# Tuning a nanobody against a DUF3006 protein

The target is a DUF3006 domain-containing protein from Bacillota, and the binder is a nanobody (VHH) of 120 residues. All structures and binding outcomes here are computed predictions rather than measurements.

Target sequence: MKDKAVVDRIVDGLHAVLLVGESEEERIVPLARLPEGVREGMWLEVRFDGETLVEAEIDHEETERVKKRIAAKLEALRRRGLKGM

Starting design: QVQLVESGGGLVQAGGSLRLSCAASGSIGRIYYMGWYRQAPGKQREVVATSAIDGDTVYADSVKGRFTISRDNDKNTVDLQMNNLKPEDTADYYCRAYVRYDGGRLGEYWGQGTQVTVSS

Structure prediction before any mutation:
Amino acid sequence: MKDKAVVDRIVDGLHAVLLVGESEEERIVPLARLPEGVREGMWLEVRFDGETLVEAEIDHEETERVKKRIAAKLEALRRRGLKGM
Amino acid sequence: QVQLVESGGGLVQAGGSLRLSCAASGSIGRIYYMGWYRQAPGKQREVVATSAIDGDTVYADSVKGRFTISRDNDKNTVDLQMNNLKPEDTADYYCRAYVRYDGGRLGEYWGQGTQVTVSS
């Protein structure tokens, strides 16, 4: 069964502390086990086997919010003639 | 609440060996990581070696091949065997643990440190 989680913080560049489920249970996982591009504040769907993270993927609702914000930023950059920001 | 107590530090000549030990006591819960960190004068604290509950270990490049971390879950200890010591290894060495409790809280704990001095 998958739970929703948010990345609370990244520690030593090696581990991420997640707040998992409605209880916001704190768990620490290796950053290497998360999808590339995961940052603090991102939402994930996760599954644990005991203490081990066995599945993680980016939450699509949060992905859509980020896409919307990026699109607005890109539109602002296009109007100003700025690139790559 | 967890207390971490380091032991085994001291003065050793270059090329020598020391074994550091860290024992956890108190309201231990499930210890997720235990590890060793060090801080030399004028430098930032750095990770030396960590041992995770799933058996994964990480070593700093500067100590790989010379240091070995080992964990005893029955005693709630983590040891650092330090061989072929160099003056560059001189630092305060700190034990760190991440502990997960029932109810989903994560605790972070540090020991008081033990000094290692390697003379040339």

Residues are numbered sequentially along each chain, without an antibody numbering scheme. Every change is made to the binder.

The starting design sits over target I28, touching it with Y32 and Y33 from CDR1 and with Y98 and L106 from CDR3. Binder Y33 also hydrogen bonds to target H15, while the CDR3 backbone at G104 and L106 bonds to target E26. Around these contacts, salt bridges join binder R30 to target E51, binder D54 to target R33, binder R96 to target D12, and binder R100 to target E25 and E51. This design is the current lead until a mutant improves on it.

## 1. Y98R

Y98R puts arginine in place of a CDR3 tyrosine, and predicted affinity decreases. The tyrosine rests against target I28, whereas the mutant cannot be placed reliably on the target. A charged group is probably a poor substitute for a ring beside this nonpolar side chain. Y98 stays.

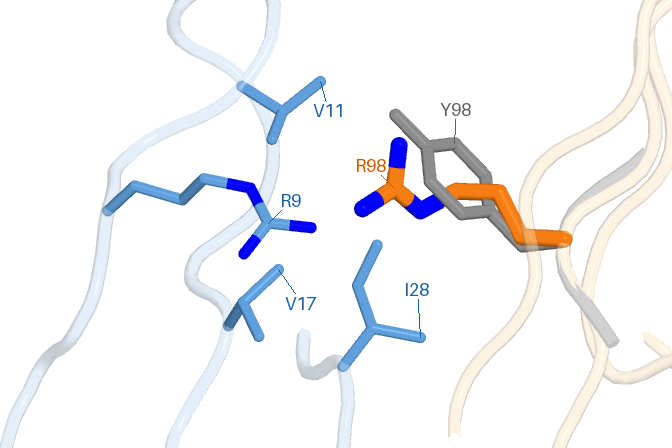
Y98R is laid onto the earlier pose near target R9, V11, V17 and I28, with the old side chain gray, the new one orange and target residues blue. In every panel, a dashed line is a polar contact in that particular model; the text counts only contacts that most of the models share.

## 2. Y32F

Removing a hydroxyl from CDR1 with Y32F leaves predicted affinity about the same. Tyrosine touches target I28 and E51 and hydrogen bonds to their backbone; phenylalanine keeps only the packing against I28. Elsewhere, binder Y37 settles against target D12. The lost bonds seem to offer little net benefit, as can happen when water is an equally good partner. The change is not kept.

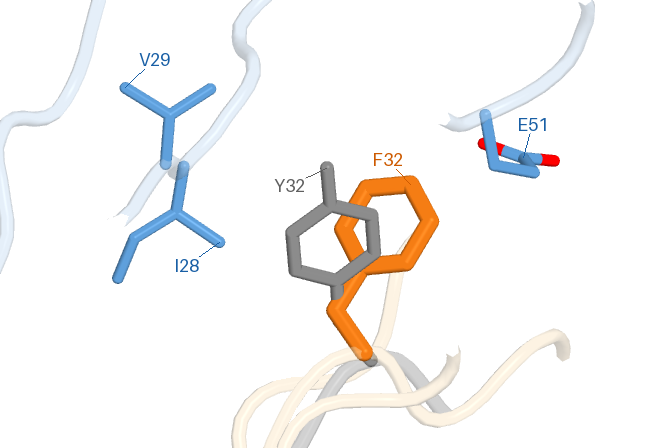
Y32F is shown with target I28, V29 and E51.

## 3. Y98L

With Y98L, predicted affinity falls. Leucine could in principle take over the tyrosine's nonpolar contact with target I28, but no dependable binding arrangement emerges. Hydrophobic character alone appears insufficient here, and the ring's reach or flat shape may matter. The starting design remains the current lead.

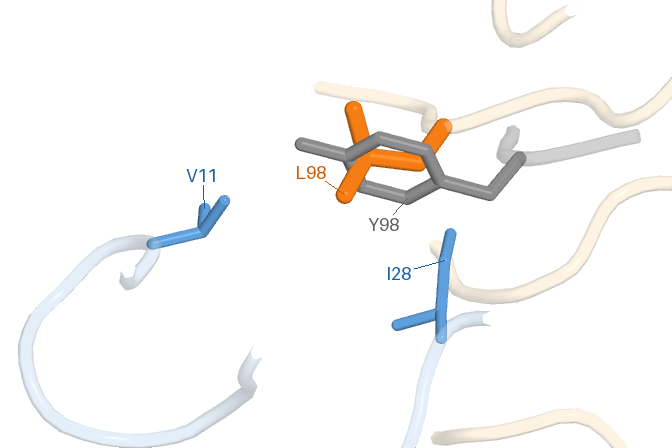
Y98L appears beside target V11 and I28.

## 4. Y33L

The CDR1 change Y33L is expected to enhance affinity. Tyrosine hydrogen bonds to target H15 and lies against H15 and I28, while leucine simply leans on H15. Framework residue Y37 gains packing against target D12. The contacts do not fully explain the gain, though a smaller nonpolar side chain may fit more comfortably beside the histidine. This mutant becomes the current lead.

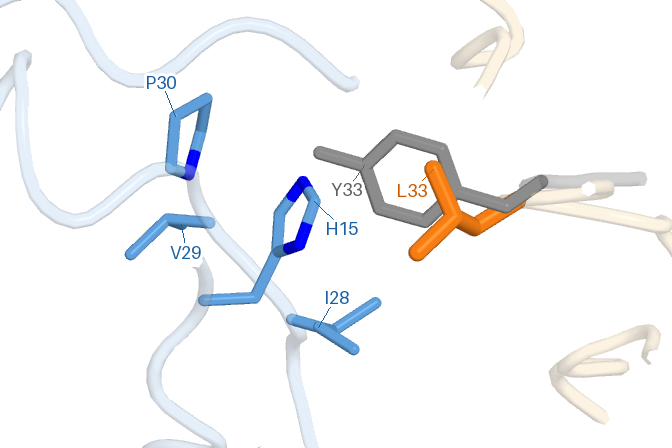
Y33L is shown among target H15, I28, V29 and P30.

## 5. R30S and L33F

Predicted affinity decreases when R30S and L33F are combined in CDR1. Serine gives up the arginine's salt bridge to target E51 and hardly reaches that residue. Phenylalanine keeps the contact with target H15 and adds I28.

Binder Y32, T50 and D54 also gain contacts, with target R27, H15 and T52 respectively. The lost charge pair or the return of a bulky ring could outweigh these additions, but the effects cannot be separated. Neither change is kept.

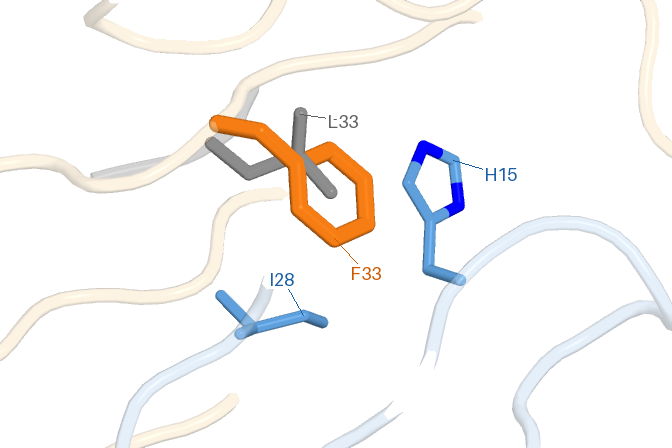
L33F is drawn with target H15 and I28.

## 6. A52L and R100Q

Pairing A52L in CDR2 with R100Q in CDR3 makes predicted affinity rise. Alanine has no lasting target contact, while leucine reaches a nonpolar stretch formed by target I28, V29 and P30. Glutamine trades the arginine's salt bridges to target E25 and E51 for a hydrogen bond to the E26 backbone, and removes a positive charge from beside target R27.

Among other shifts, binder L33 reaches target I28 and binder T50 bonds to target H15, while binder D54 loses its salt bridge to target R33. Added packing and reduced repulsion are both plausible causes of the gain. Both changes enter the current lead.

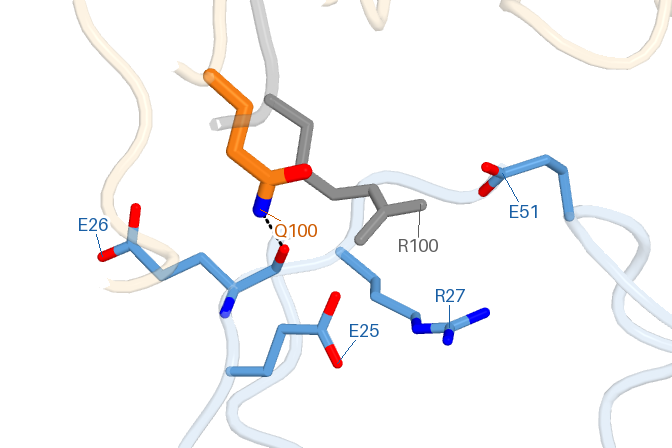
R100Q is shown with target E25, E26, R27 and E51.

## 7. D102S

Predicted affinity holds steady with D102S. Neither aspartate nor serine at this CDR3 position touches the target consistently, which probably explains why removing the charge matters so little. The current lead keeps D102.

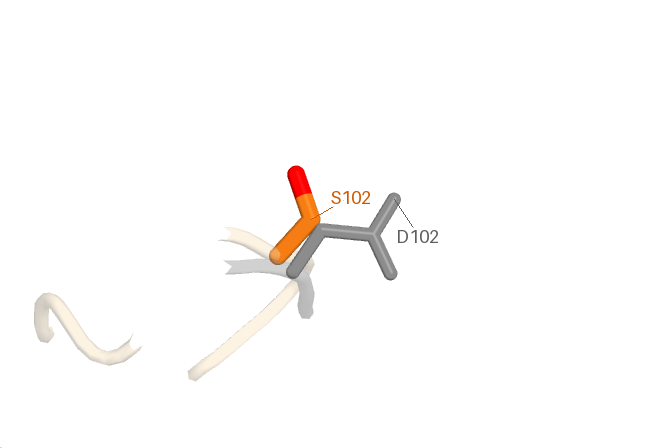
D102S is shown with no target residue near enough to draw.

## 8. L52Y and Y98H

The mutant carrying L52Y and Y98H is expected to reduce affinity sharply. In the current lead, L52 covers target I28, V29 and P30, and Y98 also meets target I28. The mutant's placement is too uncertain to describe new contacts. Tyrosine may crowd position 52, or the smaller, more polar histidine may serve poorly at 98. Both changes are dropped.

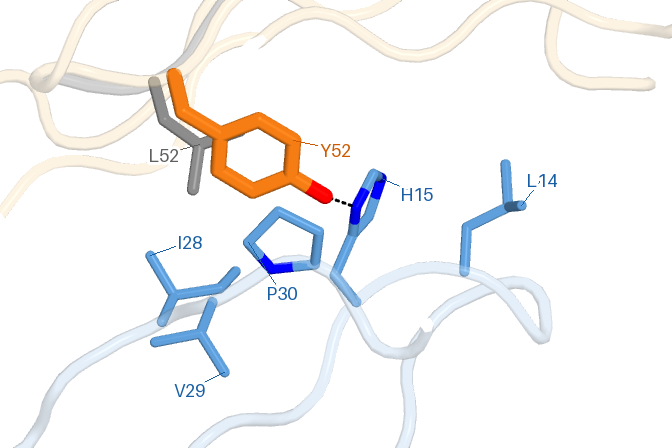
L52Y appears with target L14, H15, I28, V29 and P30.

## 9. L33E

L33E brings an acid into CDR1, and predicted affinity falls steeply. Leucine lies against target H15 and I28, but with glutamate no convincing complex forms in the prediction. A likely reason is the cost of stripping water from a charged group at a site suited to nonpolar packing. L33 stays.

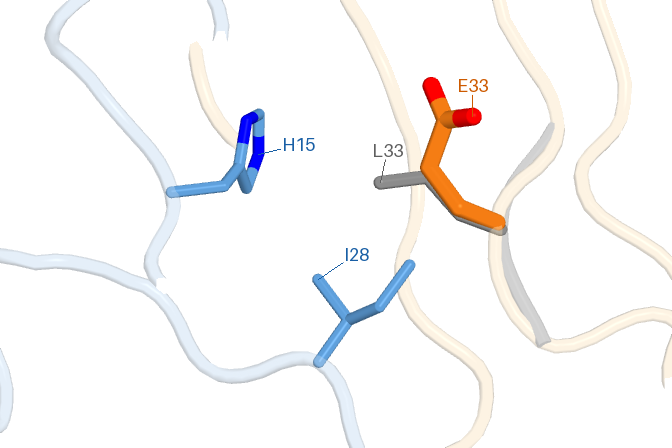
L33E is laid onto the earlier pose beside target H15 and I28.

## 10. D54L

A large decrease in predicted affinity follows the CDR2 change D54L. In the current lead, aspartate touches target E51 and T52 and hydrogen bonds to T52. A leucine side chain cannot make that bond, and the mutant has no well-defined position on the target. This spot appears to prefer a short polar group, and D54 is retained.

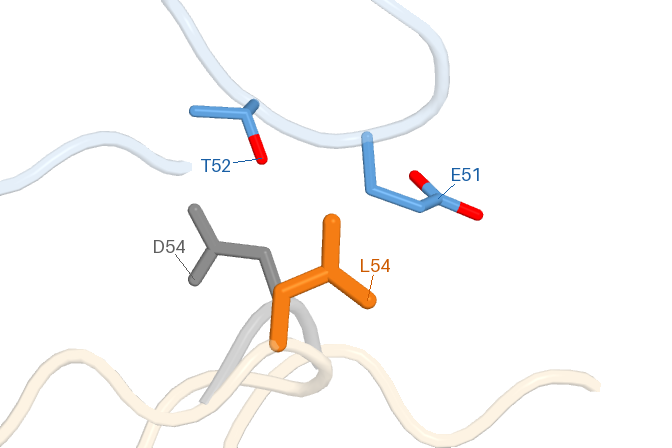
D54L is drawn next to target E51 and T52.

## 11. D54Y and Q100Y

With D54Y and Q100Y together, predicted affinity decreases greatly. Binder Y54 only grazes target E51 and T52 and lacks the aspartate's hydrogen bond. Binder Y100 spreads across target R27, I28 and E51, bonding to the backbone of I28 instead of E26.

Neighboring contacts shift both ways: binder L106 regains target V17, for example, while binder L33 loses target I28. Losing D54 is a plausible cause, given D54L, although Q100Y is not tested alone. The current lead stands.

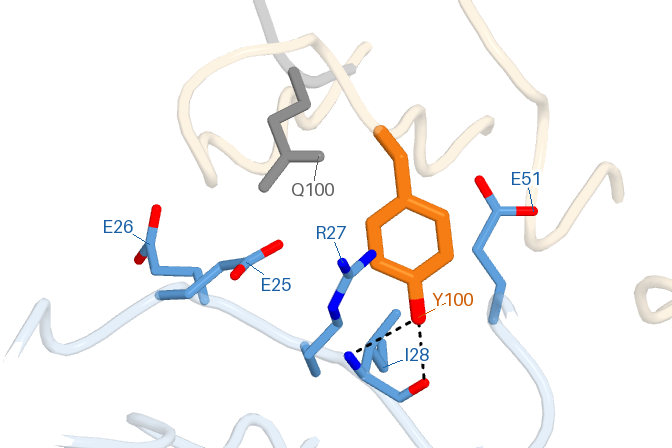
Q100Y is shown among target E25, E26, R27, I28 and E51.

## 12. L52P

Placing proline in CDR2 through L52P is expected to reduce affinity. Where leucine covers target I28, V29 and P30, proline merely brushes H15 and P30. Binder D56 also loses its salt bridge to target R33, and binder V58 loses contact with target P30. Proline's short reach and constrained backbone may loosen this part of the loop. L52 stays.

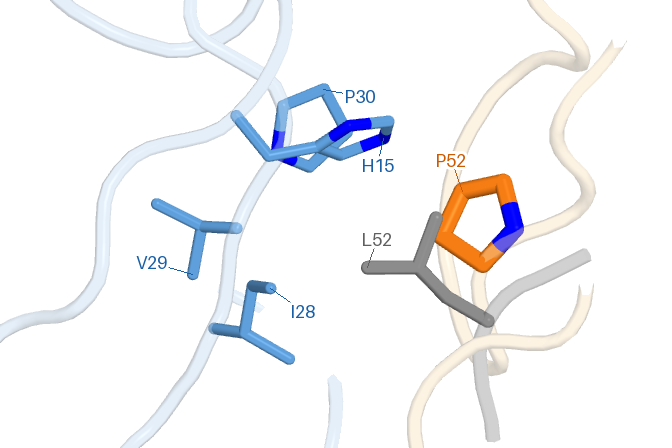
L52P appears with target H15, I28, V29 and P30.

## 13. R30K and V58S

Predicted affinity increases with R30K in CDR1 and V58S in CDR2. Lysine preserves the salt bridge to target E51. Valine rests on target L14, H15 and P30, whereas serine makes only light contact with L14 and H15.

Target H15 also gains packing from binder L52 and loses its hydrogen bond from binder T50. A smaller residue at 58 might let CDR2 settle differently, but the contacts give no clear explanation, and neither change can be credited alone. Both are carried forward.

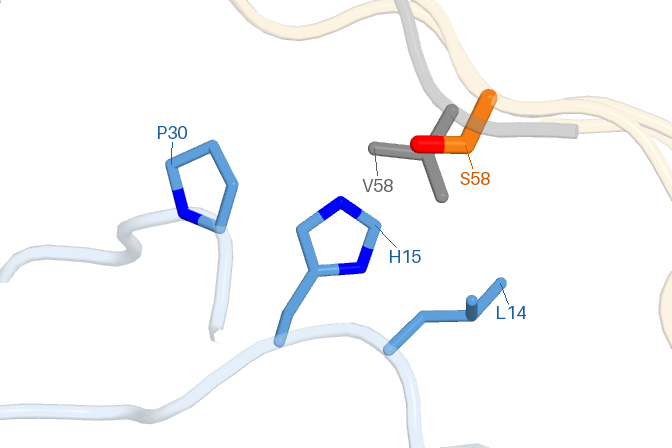
V58S is drawn with target L14, H15 and P30.

## 14. R96I and Q100V

R96I and Q100V make CDR3 more hydrophobic, and predicted affinity falls a long way. Binder R96's salt bridge to target D12 disappears, as does binder Q100's bond to the target E26 backbone. The nanobody adopts a different pose, with I96 skimming target L77 and V100 against target V66. One or both of the original polar contacts may help locate the binder on its site. The changes are discarded.

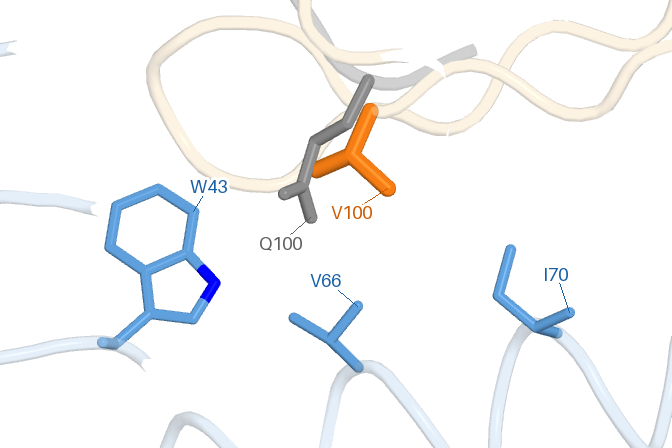
Q100V is shown near target W43, V66 and I70, with the old binder laid onto the new pose.

## 15. Y98K

Under Y98K, predicted affinity decreases. The current lead's tyrosine touches target V11 and I28, and lysine retains only I28. Binder L33 also loses target H15, although binder Y32 gains a hydrogen bond to target R27. A flexible, charged chain seems unable to cover this nonpolar surface as the ring does. Y98 remains.

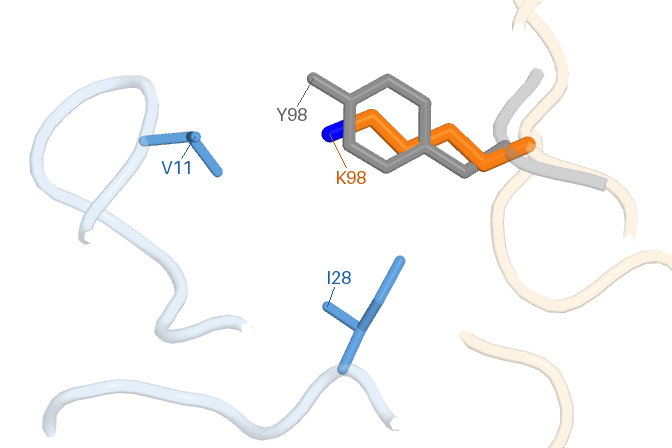
Y98K appears beside target V11 and I28.

## 16. R105Q

The CDR3 change R105Q leaves predicted affinity essentially unchanged. Arginine and glutamine both lie against target E26, suggesting that this contact does not depend on a positive charge in the current lead. The change is not adopted.

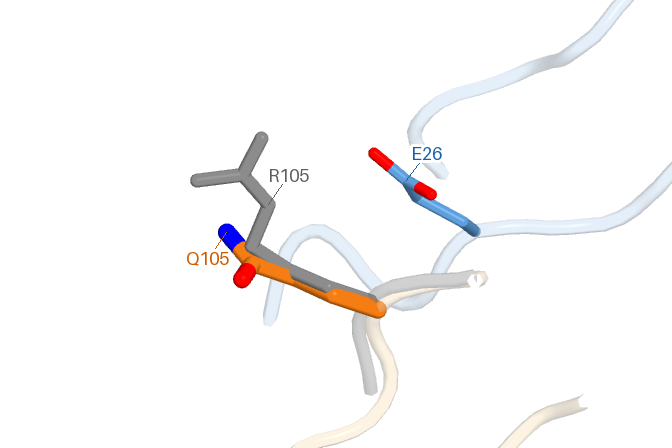
R105Q is drawn with target E26.

## 17. T50N and L106A

Combining T50N with L106A is expected to reduce affinity substantially. Binder T50 touches target H15, while binder L106 lies across target E26 and I28 and bonds to E26 through its backbone. The mutant yields no trustworthy pose. Alanine could still make a backbone bond, so lost side-chain packing is a reasonable suspect, though asparagine at 50 may also contribute. Neither change is kept.

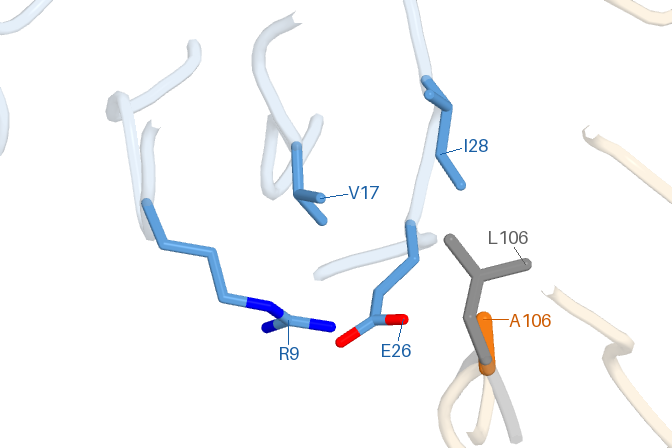
L106A is shown with target R9, V17, E26 and I28.

## 18. Y32P

Y32P introduces proline into CDR1, and predicted affinity rises. Tyrosine rests against target R27 and I28, while proline scarcely meets I28. The added contacts lie elsewhere: binder K30 packs against target E51, binder R105 forms a salt bridge with target E26, and binder L106 reaches target V17. Binder L52 loses target I28.

Since swapping one ring for another in Y32F makes little difference, the benefit may come from removing bulk or restraining the loop. This mutant becomes the current lead.

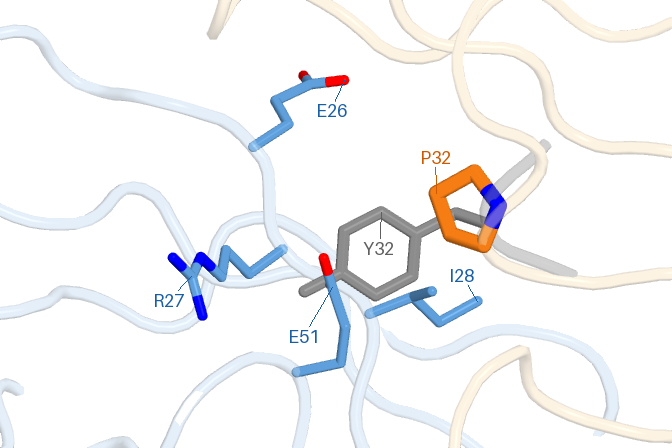
Y32P appears with target E26, R27, I28 and E51.

## 19. T50I and Y98I

Predicted affinity falls sharply with T50I and Y98I. Binder I50 keeps the threonine's contact with target H15 and adds L14, while binder I98 keeps target I28 but loses V11. Among other shifts, binder D54 loses its hydrogen bond to target T52. The result agrees with the other replacements of Y98, although T50I may share responsibility. Both changes are dropped.

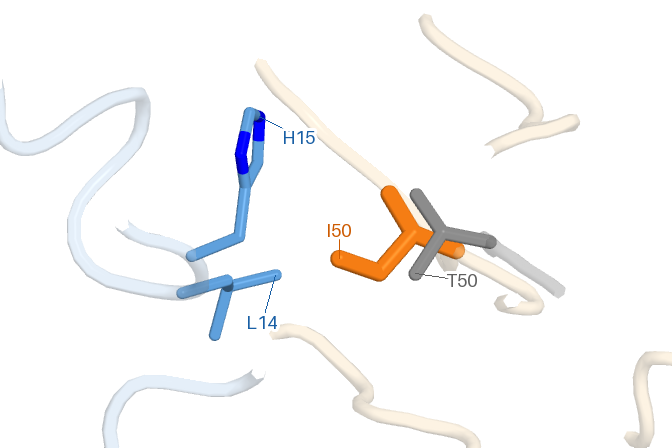
T50I is drawn beside target L14 and H15.

## The final design

The best design is mutant 18, which carries R30K, Y32P, Y33L, A52L, V58S and R100Q. Its predicted affinity is far higher than that of the starting design, and its interface is modelled with confidence.

Final sequence: QVQLVESGGGLVQAGGSLRLSCAASGSIGKIPLMGWYRQAPGKQREVVATSLIDGDTSYADSVKGRFTISRDNDKNTVDLQMNNLKPEDTADYYCRAYVQYDGGRLGEYWGQGTQVTVSS

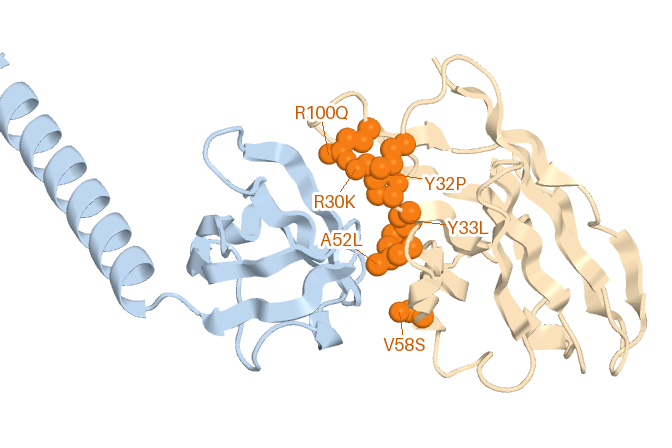
The whole final complex shows the target in pale blue and the binder in pale orange, with side chains that differ from the start as orange spheres.

## What this target wants from a binder

The predictions favor well-fitted cover for the target surface formed by V11, H15, V17, I28, V29 and P30. On the binder, that means tyrosine at 98 against target V11 and I28, leucine at 33 against target H15, and leucine at 52 across target H15, V29 and P30. Binder L106 covers target V17 and I28, and binder T50 meets target H15, though these positions are tested only together.

Around that surface, the predictions favor matched polar partners: binder K30 with target E51, binder D54 with target T52, binder R96 with target D12, and binder Q100 with the target E26 backbone. Of these, only D54 is changed in isolation. The final model also pairs binder D56 with target R33, binder Y37 with target D12, and the CDR3 backbone with target E26. Proline is favored at binder position 32 and serine is accommodated at 58, while 102 and 105 tolerate the neutral polar residues tried.

The predictions argue against an acid at binder position 33, any tested replacement of Y98, proline at 52, and a bulky hydrophobic residue at 54. They also disfavor making 96 and 100 nonpolar together. At 32 and 33, they prefer a smaller side chain even though it touches less of the target.